# Antibody side chains at the surface of Cmr5

The target is the CRISPR type III-B/RAMP module-associated protein Cmr5 from Thermoproteaceae.

Target sequence (residues cited without a prefix): MKEVATAIECTKAIEELIDNPDIRKKYAQRARSLHTHIFSLGAAHVVSITAARSSRNAVETGLQLDDCRQVVERIKATSLGPEEKSYALYGAVLLYALRKLGYLQSTTLADALLELIGAASDTMAYRQADWLKRLAEAYFK

Starting antibody Fv (heavy chain H: and light chain L:, each numbered sequentially): VH: QVQLVQSGAEVKKPGASVKVSCKASGYTDDNYVINWVRQAPGQGLEWIGWISMLNGFTKYNEKFKGRVTMTRDTSISTAYMELSRLRSDDTAVYYCATNKFFTPYAFSYWGQGTLVTVSS VL: DIQMTQSPSSLSASVGDRVTITCKASQNIYYSLAWFQQKPGKAPKALIYSASKLFSGVPSRFSGSGSGTDFTLTISSLQPEDFATYYCQQYISDPYTFGQGTKLEIK

Predicted structure:
């Protein structure tokens, strides 16, 4: 229930705030490919990839803001290119969801990566990422 | 309705340790965090750290690193904060506080406080 | 560490007055700001989260505004039970930090 509700919140925020359909399509591509990578590499690796291919500050907004519209608005406002924004959106949205669901409490990227590794939270990250993938595919074909 | 109930007041000498407990009720799972905050007499609030009830991960304010240890016992929904090598300026009311995990990460619920007095 | 500075440190006001208390963060905390009320011998009580959203059961005379670094708590018509100490707190990142407090006293 809460996993689906959080995924809907964020998917709707992207639909409503990200006008560029190329960014929305790239976000769906990230949600498909990085979902598989959570299984093979773990959530911490996937989150670090999203930061490396965008920016630490953009991804960290998922750890810092109280609702997903604020996360998406912050990333929309960056000077990142479309591909970079798609990585930032995915990384920040995944972190936001894990934090809102109580599986992650850290407020910085470095601490969040350590918490994800130490807590063995990959199963919950994988389940949440599956909802993000399903909704992205339905919304942003 | 979440409630936090803390252990009773303590009087300690300098150099001793104190361990304060915080029992939570009203949660249906361990998906929550217990923060510890203190307030010296006539002074403001100071965050000490948090512990996740789900996974036991902790984060401490650097000011207390090396003197504070937080633990939990999920079977009785209880968090503990232990402060060692006590000094007179550790005299304070110690609070535990928590958030609903689906609401903002402000401190929504507070324990009643535990007075710790450190005197020679 | 993010420092939170409240103004004023103390304030005298009469029942019915409109009062404002300000809180300034040393760096951008977006909307991640809470306000607390504390009466002597009691735990703090949460009033406001996300800079402007009231916790359940908080009277509507309390309001919050601001974003970024500058925030305001307003009590539109002061009541006798509102004489207390008020704290702001950032929760964007650890260490979570509080303002030094504003003591609101009866004039």
């Amino acid at each position: 229930m809460k996993e689906v509700a959080t995924a809907i919140e964020c998917t709707k925020a992207i639909e409503e705030l990200i006008d560029n359909p190329d960014i929305r399509k790239k976000y769906a591509q990230r949600a498909r490919s990085l979902h598989t990578h959570i299984f093979s590499l773990g959530a911490a690796h996937v989150v670090s990839i999203t930061a490396a291919r965008s920016s630490r500050n953009a991804v960290e907004t998922g750890l810092q803001l109280d609702d997903c519209r604020q996360v998406v608005e912050r990333i929309k406002a960056t000077s990142l290119g479309p591909e970079e924004k798609s990585y930032a959106l995915y990384g920040a949205v995944l972190l936001y969801a894990l934090r809102k669901l109580g599986y992650l409490q850290s407020t910085t990227l470095a601490d969040a990566l350590l918490e994800l590794i130490g807590a063995a939270s990959d199963t919950m990250a994988y389940r949440q990422a599956d909802w993000l993938k399903r909704l992205a595919e339905a919304y942003f074909k | 309705q979440v409630q936090l109930v803390q252990s009773g007041a303590e009087v300690k000498k300098p150099g001793a340790s104190v361990k304060v407990s915080c029992k939570a009720s009203g949660y249906t799972d361990d998906n929550y965090v217990i923060n510890w905050v203190r307030q010296a007499p006539g002074q403001g609030l100071e965050w000490i750290g948090w512990i996740s009830m789900l996974n036991g991960f902790t984060k401490y304010n650097e000011k207390f690193k090396g003197r504070v240890t937080m633990t939990r016992d999920t079977s009785i929904s209880t968090a503990y904060m232990e402060l060692s090598r006590l000094r007179s300026d550790d005299t304070a009311v110690y609070y535990c506080a928590t958030n609903k995990f689906f609401t903002p990460y402000a401190f929504s619920y507070w324990g009643q406080g535990t007075l710790v007095t450190v005197s020679s | 560490d993010i420092q939170m500075t409240q103004s004023p440190s103390s304030l005298s006001a009469s029942v019915g007055d409109r009062v404002t208390i300000t809180c300034k963060a040393s760096q951008n905390i977006y909307y991640s700001l809470a306000w607390f009320q504390q009466k002597p011998g009691k735990a703090p009580k949460a009033l406001i989260y996300s800079a402007s959203k009231l916790f359940s059961g908080v009277p509507s005379r309390f309001s919050g505004s601001g974003s970024g670094t500058d925030f305001t708590l307003t009590i539109s018509s002061l009541q006798p039970e509102d004489f207390a100490t008020y704290y702001c707190q950032q929760y964007i990142s650890d260490p979570y930090t509080f303002g030094q407090g504003t003591k609101l006293e009866i004039k």

All structures and binding outcomes here are computational predictions, not experimental measurements.

## 1. H:Phe57→Asn and L:Ser93→Tyr

With H:Phe57→Asn in CDR-H2 and L:Ser93→Tyr in CDR-L3, predicted binding is reduced. Neither this mutant nor the starting design docks convincingly, so contacts cannot explain the difference. The starting design remains the baseline, the best design so far.

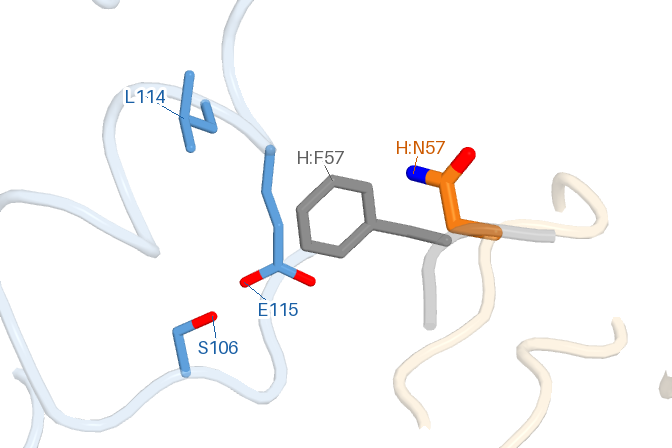
H:Phe57→Asn near Ser106, Leu114 and Glu115, with the old side chain gray, the new one orange and target residues blue. These views use one predicted model apiece and draw its polar contacts as dashes; only those that persist from model to model count as bonds in the text.

## 2. H:Tyr105→Arg

The CDR-H3 replacement H:Tyr105→Arg is predicted to be highly beneficial. A defined pose emerges, in which the arginine hydrogen-bonds to the target backbone at Leu63, Gln105 and Ser106 and rests against Arg99 and Gln105. Its guanidinium group suits backbone carbonyls, which probably outweighs repulsion from Arg99. This mutant becomes the baseline.

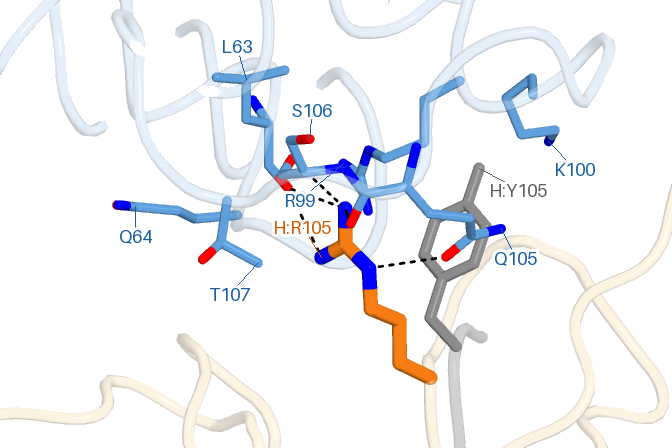
H:Tyr105→Arg among target residues Leu63, Arg99, Gln105 and Ser106.

## 3. H:Lys59→Asn and H:Thr103→Leu

Combining H:Lys59→Asn in CDR-H2 with H:Thr103→Leu in CDR-H3 is computed to be strongly unfavorable. The lysine's salt bridge to Asp111 dwindles to a glancing contact, and leucine loses the threonine's packing against Arg99. Either loss could be responsible, and neither replacement is kept.

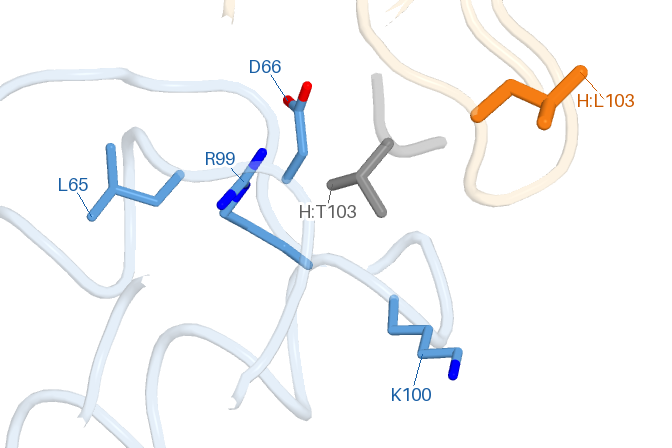
H:Thr103→Leu with Asp66, Arg99 and Lys100.

## 4. L:Tyr30→Lys and L:Ser50→Asn

The mutant carrying L:Tyr30→Lys in CDR-L1 and L:Ser50→Asn in CDR-L2 is expected to be a much weaker binder. Lysine still lies against Leu65 and Arg74, but puts a positive charge beside Arg74, to which tyrosine hydrogen-bonds. Asparagine touches Asp66 without the serine's hydrogen bond. A new bond from L:Ser32 to the Gln64 backbone apparently cannot compensate, and the baseline stands.

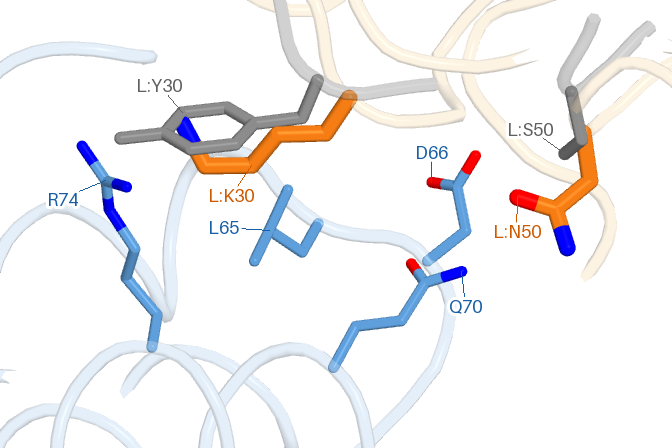
L:Tyr30→Lys and L:Ser50→Asn near Leu65, Asp66 and Arg74.

## 5. H:Phe57→Tyr and H:Lys59→His

Together, H:Phe57→Tyr and H:Lys59→His are predicted to be harmful. Tyrosine preserves the ring's contacts with Leu114 and Glu115, while the shorter, mostly neutral histidine hardly reaches Asp111. As in mutant 3, the missing salt bridge is a plausible but unproven cause. Both replacements are dropped.

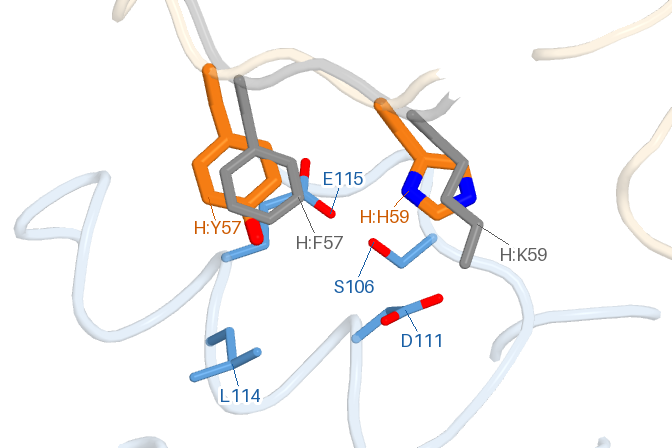
H:Phe57→Tyr and H:Lys59→His beside Asp111, Leu114 and Glu115.

## 6. H:Val33→Asn and H:Leu54→Phe

With H:Val33→Asn in CDR-H1 and H:Leu54→Phe in CDR-H2, predicted binding is improved. Asparagine keeps the valine's contact with Gln105 and adds a hydrogen bond. Phenylalanine reaches beyond Tyr103 to the nonpolar Ala120 and Met124. Elsewhere, H:Asn31, H:Trp50 and L:Tyr96 gain packing, though H:Asn31 loses its bond to the Leu101 backbone. Either replacement may supply the benefit, and both enter the baseline.

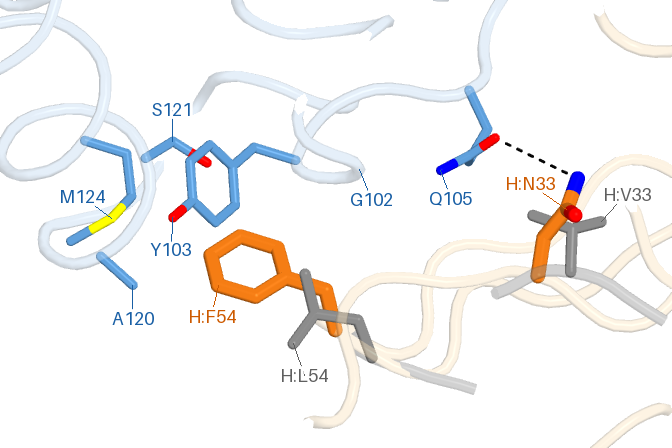
H:Val33→Asn and H:Leu54→Phe with Tyr103, Gln105, Ala120 and Met124.

## 7. H:Phe54→Tyr and L:Tyr91→His

Pairing H:Phe54→Tyr with L:Tyr91→His in CDR-L3 is predicted to be severely deleterious. H:Tyr54 hydrogen-bonds to the Ala120 backbone but leaves Met124. L:His91 only grazes Asp66, giving up the tyrosine's hydrogen bond and packing. Bonds to Glu115 and Thr107 also disappear, suggesting a disturbance across the interface. The baseline is retained.

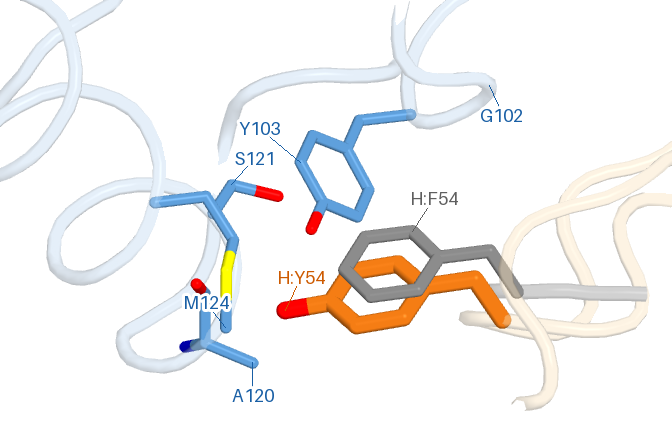
H:Phe54→Tyr near Tyr103, Ala120 and Met124.

## 8. H:Asn55→Asp

After H:Asn55→Asp in CDR-H2, predicted binding is greatly reduced. Asparagine hydrogen-bonds to Glu115, whereas the mutant cannot be placed reliably on the target. Aspartate has nearly the same shape, so the likely problem is exchanging a hydrogen-bond donor for a negative charge beside a carboxylate. Asparagine stays.

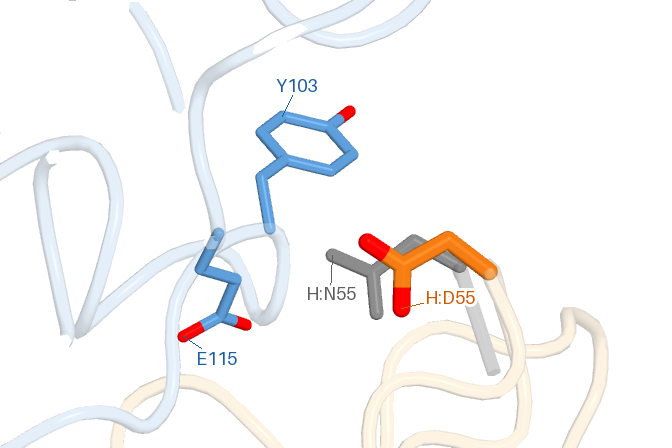
H:Asn55→Asp, laid onto the baseline pose, with Tyr103 and Glu115.

## 9. H:Arg105→Gln

H:Arg105→Gln is computed to be unfavorable. Glutamine removes the like charge near Arg99 and hydrogen-bonds to the target's Gln105, but forfeits the bonds to the Leu63 and Ser106 backbone. Some contacts with Asp66 and Thr107 go too. Arginine's reach and donor groups seem worth their electrostatic cost, and it remains.

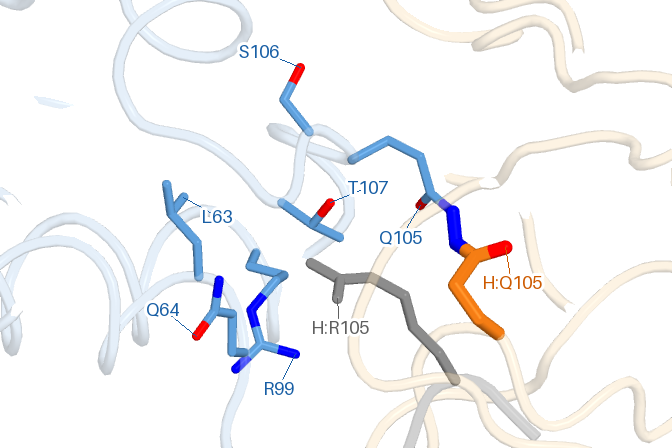
H:Arg105→Gln among target residues Leu63, Arg99, Gln105 and Ser106.

## 10. H:Asn55→Gln and L:Tyr91→Phe

H:Asn55→Gln with L:Tyr91→Phe is expected to give a far weaker binder. The original residues hydrogen-bond to Glu115 and Asp66, respectively, while the mutant has no dependable pose. Lengthening the amide or removing the hydroxyl might disrupt those bonds, but the effects cannot be separated. Neither is carried forward.

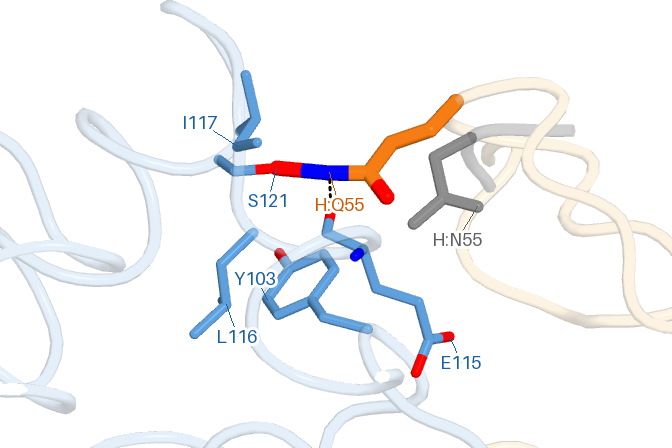
H:Asn55→Gln near Tyr103, Glu115 and Ser121.

## 11. L:Tyr91→Lys and L:Asp94→His

The CDR-L3 replacements L:Tyr91→Lys and L:Asp94→His are predicted to be very harmful. In the baseline, L:Tyr91 bonds to Asp66, and L:Asp94 bonds to Thr107 through both side chain and backbone, despite lying near Asp111. Charge alone would favor this mutant, yet its placement is uncertain, suggesting that specific hydrogen bonds and shape matter more. The baseline holds.

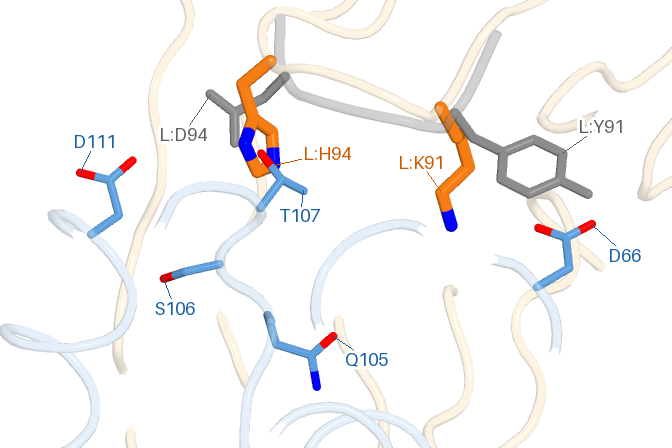
L:Tyr91→Lys and L:Asp94→His, laid onto the baseline pose, with Asp66, Thr107 and Asp111.

## 12. H:Asn99→Tyr

H:Asn99→Tyr in CDR-H3 is predicted to be roughly neutral. Asparagine makes no consistent target contact, while tyrosine hydrogen-bonds to Gln105. That residue already has binder partners, so another may add little. The replacement is not adopted.

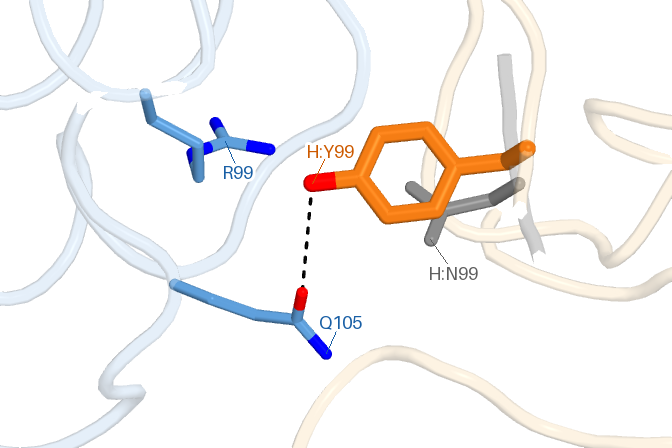
H:Asn99→Tyr beside target residues Arg99 and Gln105.

## 13. H:Asp30→Thr and H:Tyr32→Asn

In CDR-H1, H:Asp30→Thr with H:Tyr32→Asn is predicted to be helpful. Neither H:Asp30 nor H:Thr30 holds a lasting target contact. H:Tyr32 merely brushes Gly102 and Gln105, whereas the compact asparagine settles against Gly102 and hydrogen-bonds to its backbone. H:Phe101 and H:Phe102 gain contacts with Lys2 and Thr6, respectively, while H:Asn31 leaves Tyr103. The new bond may help, although an indirect effect of threonine is also possible. Both join the baseline.

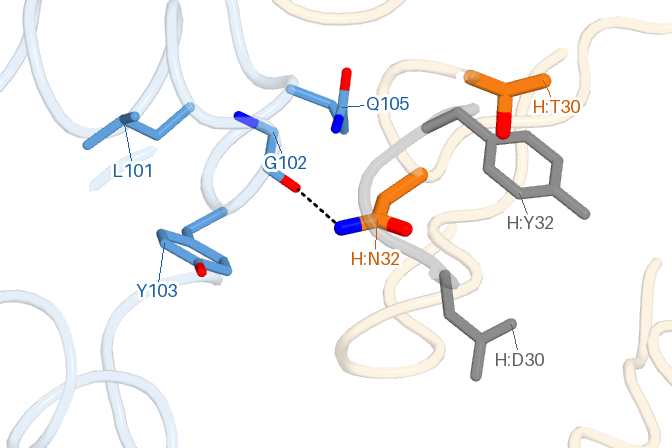
H:Asp30→Thr and H:Tyr32→Asn near Gly102, Tyr103 and Gln105.

## 14. H:Asn33→Met and H:Phe57→Leu

With H:Asn33→Met and H:Phe57→Leu, predicted binding is sharply reduced. Methionine touches Leu104 and Gln105 but lacks the amide that bonds to Gln105. Leucine keeps Glu115 but loses Leu114, and the bond from H:Asn55 to Glu115 also goes. These losses seem to outweigh gains such as a salt bridge from L:Lys53 to Asp67. The mutant is set aside.

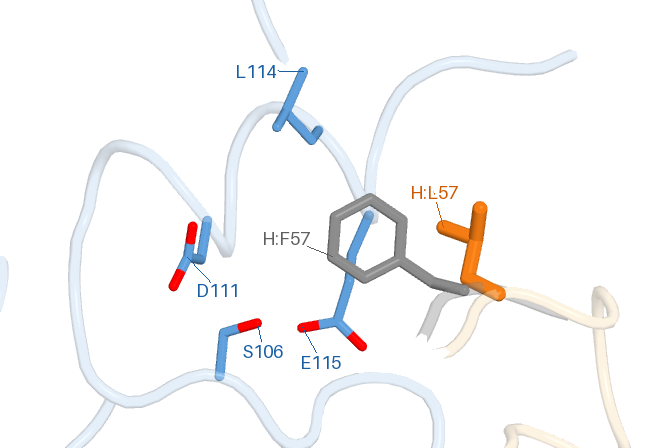
H:Phe57→Leu with Asp111, Leu114 and Glu115.

## 15. H:Asn55→Arg

H:Asn55→Arg is computed to be highly unfavorable. Arginine forms no salt bridge with Glu115, bonding instead to its backbone and to Ser121. The asparagine's side-chain interaction is lost, as is packing by H:Trp50 on Ser106, H:Phe54 on Ala120 and H:Phe102 on Thr6. Together with mutants 8 and 10, this suggests a site suited to a short, neutral amide. Asparagine is kept.

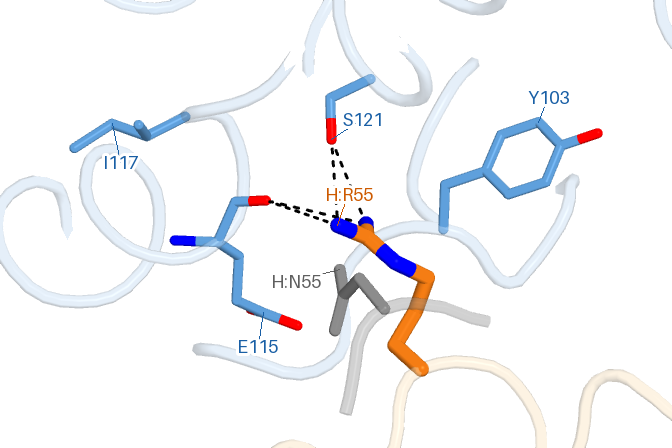
H:Asn55→Arg near Tyr103, Glu115 and Ser121.

## 16. H:Phe102→Leu

After H:Phe102→Leu in CDR-H3, predicted binding is essentially unchanged. Phenylalanine lies against Lys2, Thr6, Lys100 and Leu101. Leucine retains only Lys100 but hydrogen-bonds to it through its own backbone, perhaps offsetting the lost packing. The baseline keeps phenylalanine.

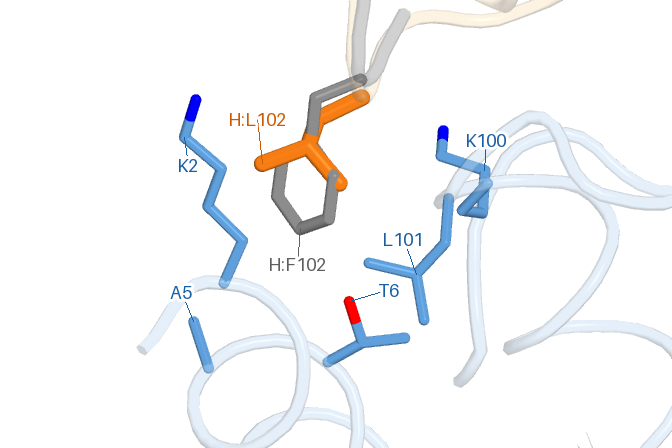
H:Phe102→Leu among Lys2, Thr6, Lys100 and Leu101.

## What Cmr5 wants from a binder

The best design is mutant 13, which carries H:Asp30→Thr, H:Tyr32→Asn, H:Val33→Asn, H:Leu54→Phe and H:Tyr105→Arg. Its interface is modelled with confidence, and it is expected to be a much stronger binder than the starting design.

Final sequence: VH: QVQLVQSGAEVKKPGASVKVSCKASGYTDTNNNINWVRQAPGQGLEWIGWISMFNGFTKYNEKFKGRVTMTRDTSISTAYMELSRLRSDDTAVYYCATNKFFTPRAFSYWGQGTLVTVSS VL: DIQMTQSPSSLSASVGDRVTITCKASQNIYYSLAWFQQKPGKAPKALIYSASKLFSGVPSRFSGSGSGTDFTLTISSLQPEDFATYYCQQYISDPYTFGQGTKLEIK

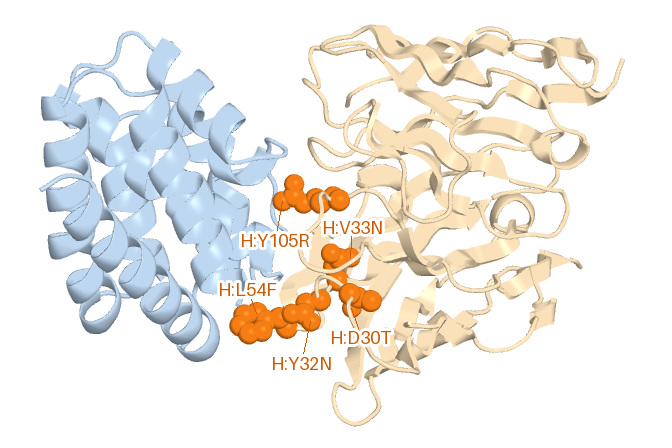
The final complex, with the target pale blue, the binder pale orange and side chains that differ from the start as orange spheres.

The predictions most clearly favor arginine at H:105, donating hydrogen bonds to the target backbone, and asparagine at H:55, facing Glu115. Single replacements support both choices.

Paired replacements give less certain guidance. In the heavy chain, they favor small amides at H:32 and H:33 for Gly102 and Gln105, phenylalanine at H:54 against Tyr103, Ala120 and Met124, an aromatic ring at H:57 against Leu114, and lysine at H:59 for Asp111. In the light chain, they favor hydrogen-bonding side chains: L:Tyr30 for Arg74, L:Ser50 and L:Tyr91 for Asp66, and L:Asp94 for Thr107.

H:99 tolerates tyrosine and H:102 tolerates leucine, with no clear predicted gain. The predictions argue against a charged residue at H:55, against giving up the polar contacts to Asp66 and Asp111, and against choosing a side chain by its charge without considering its reach and shape.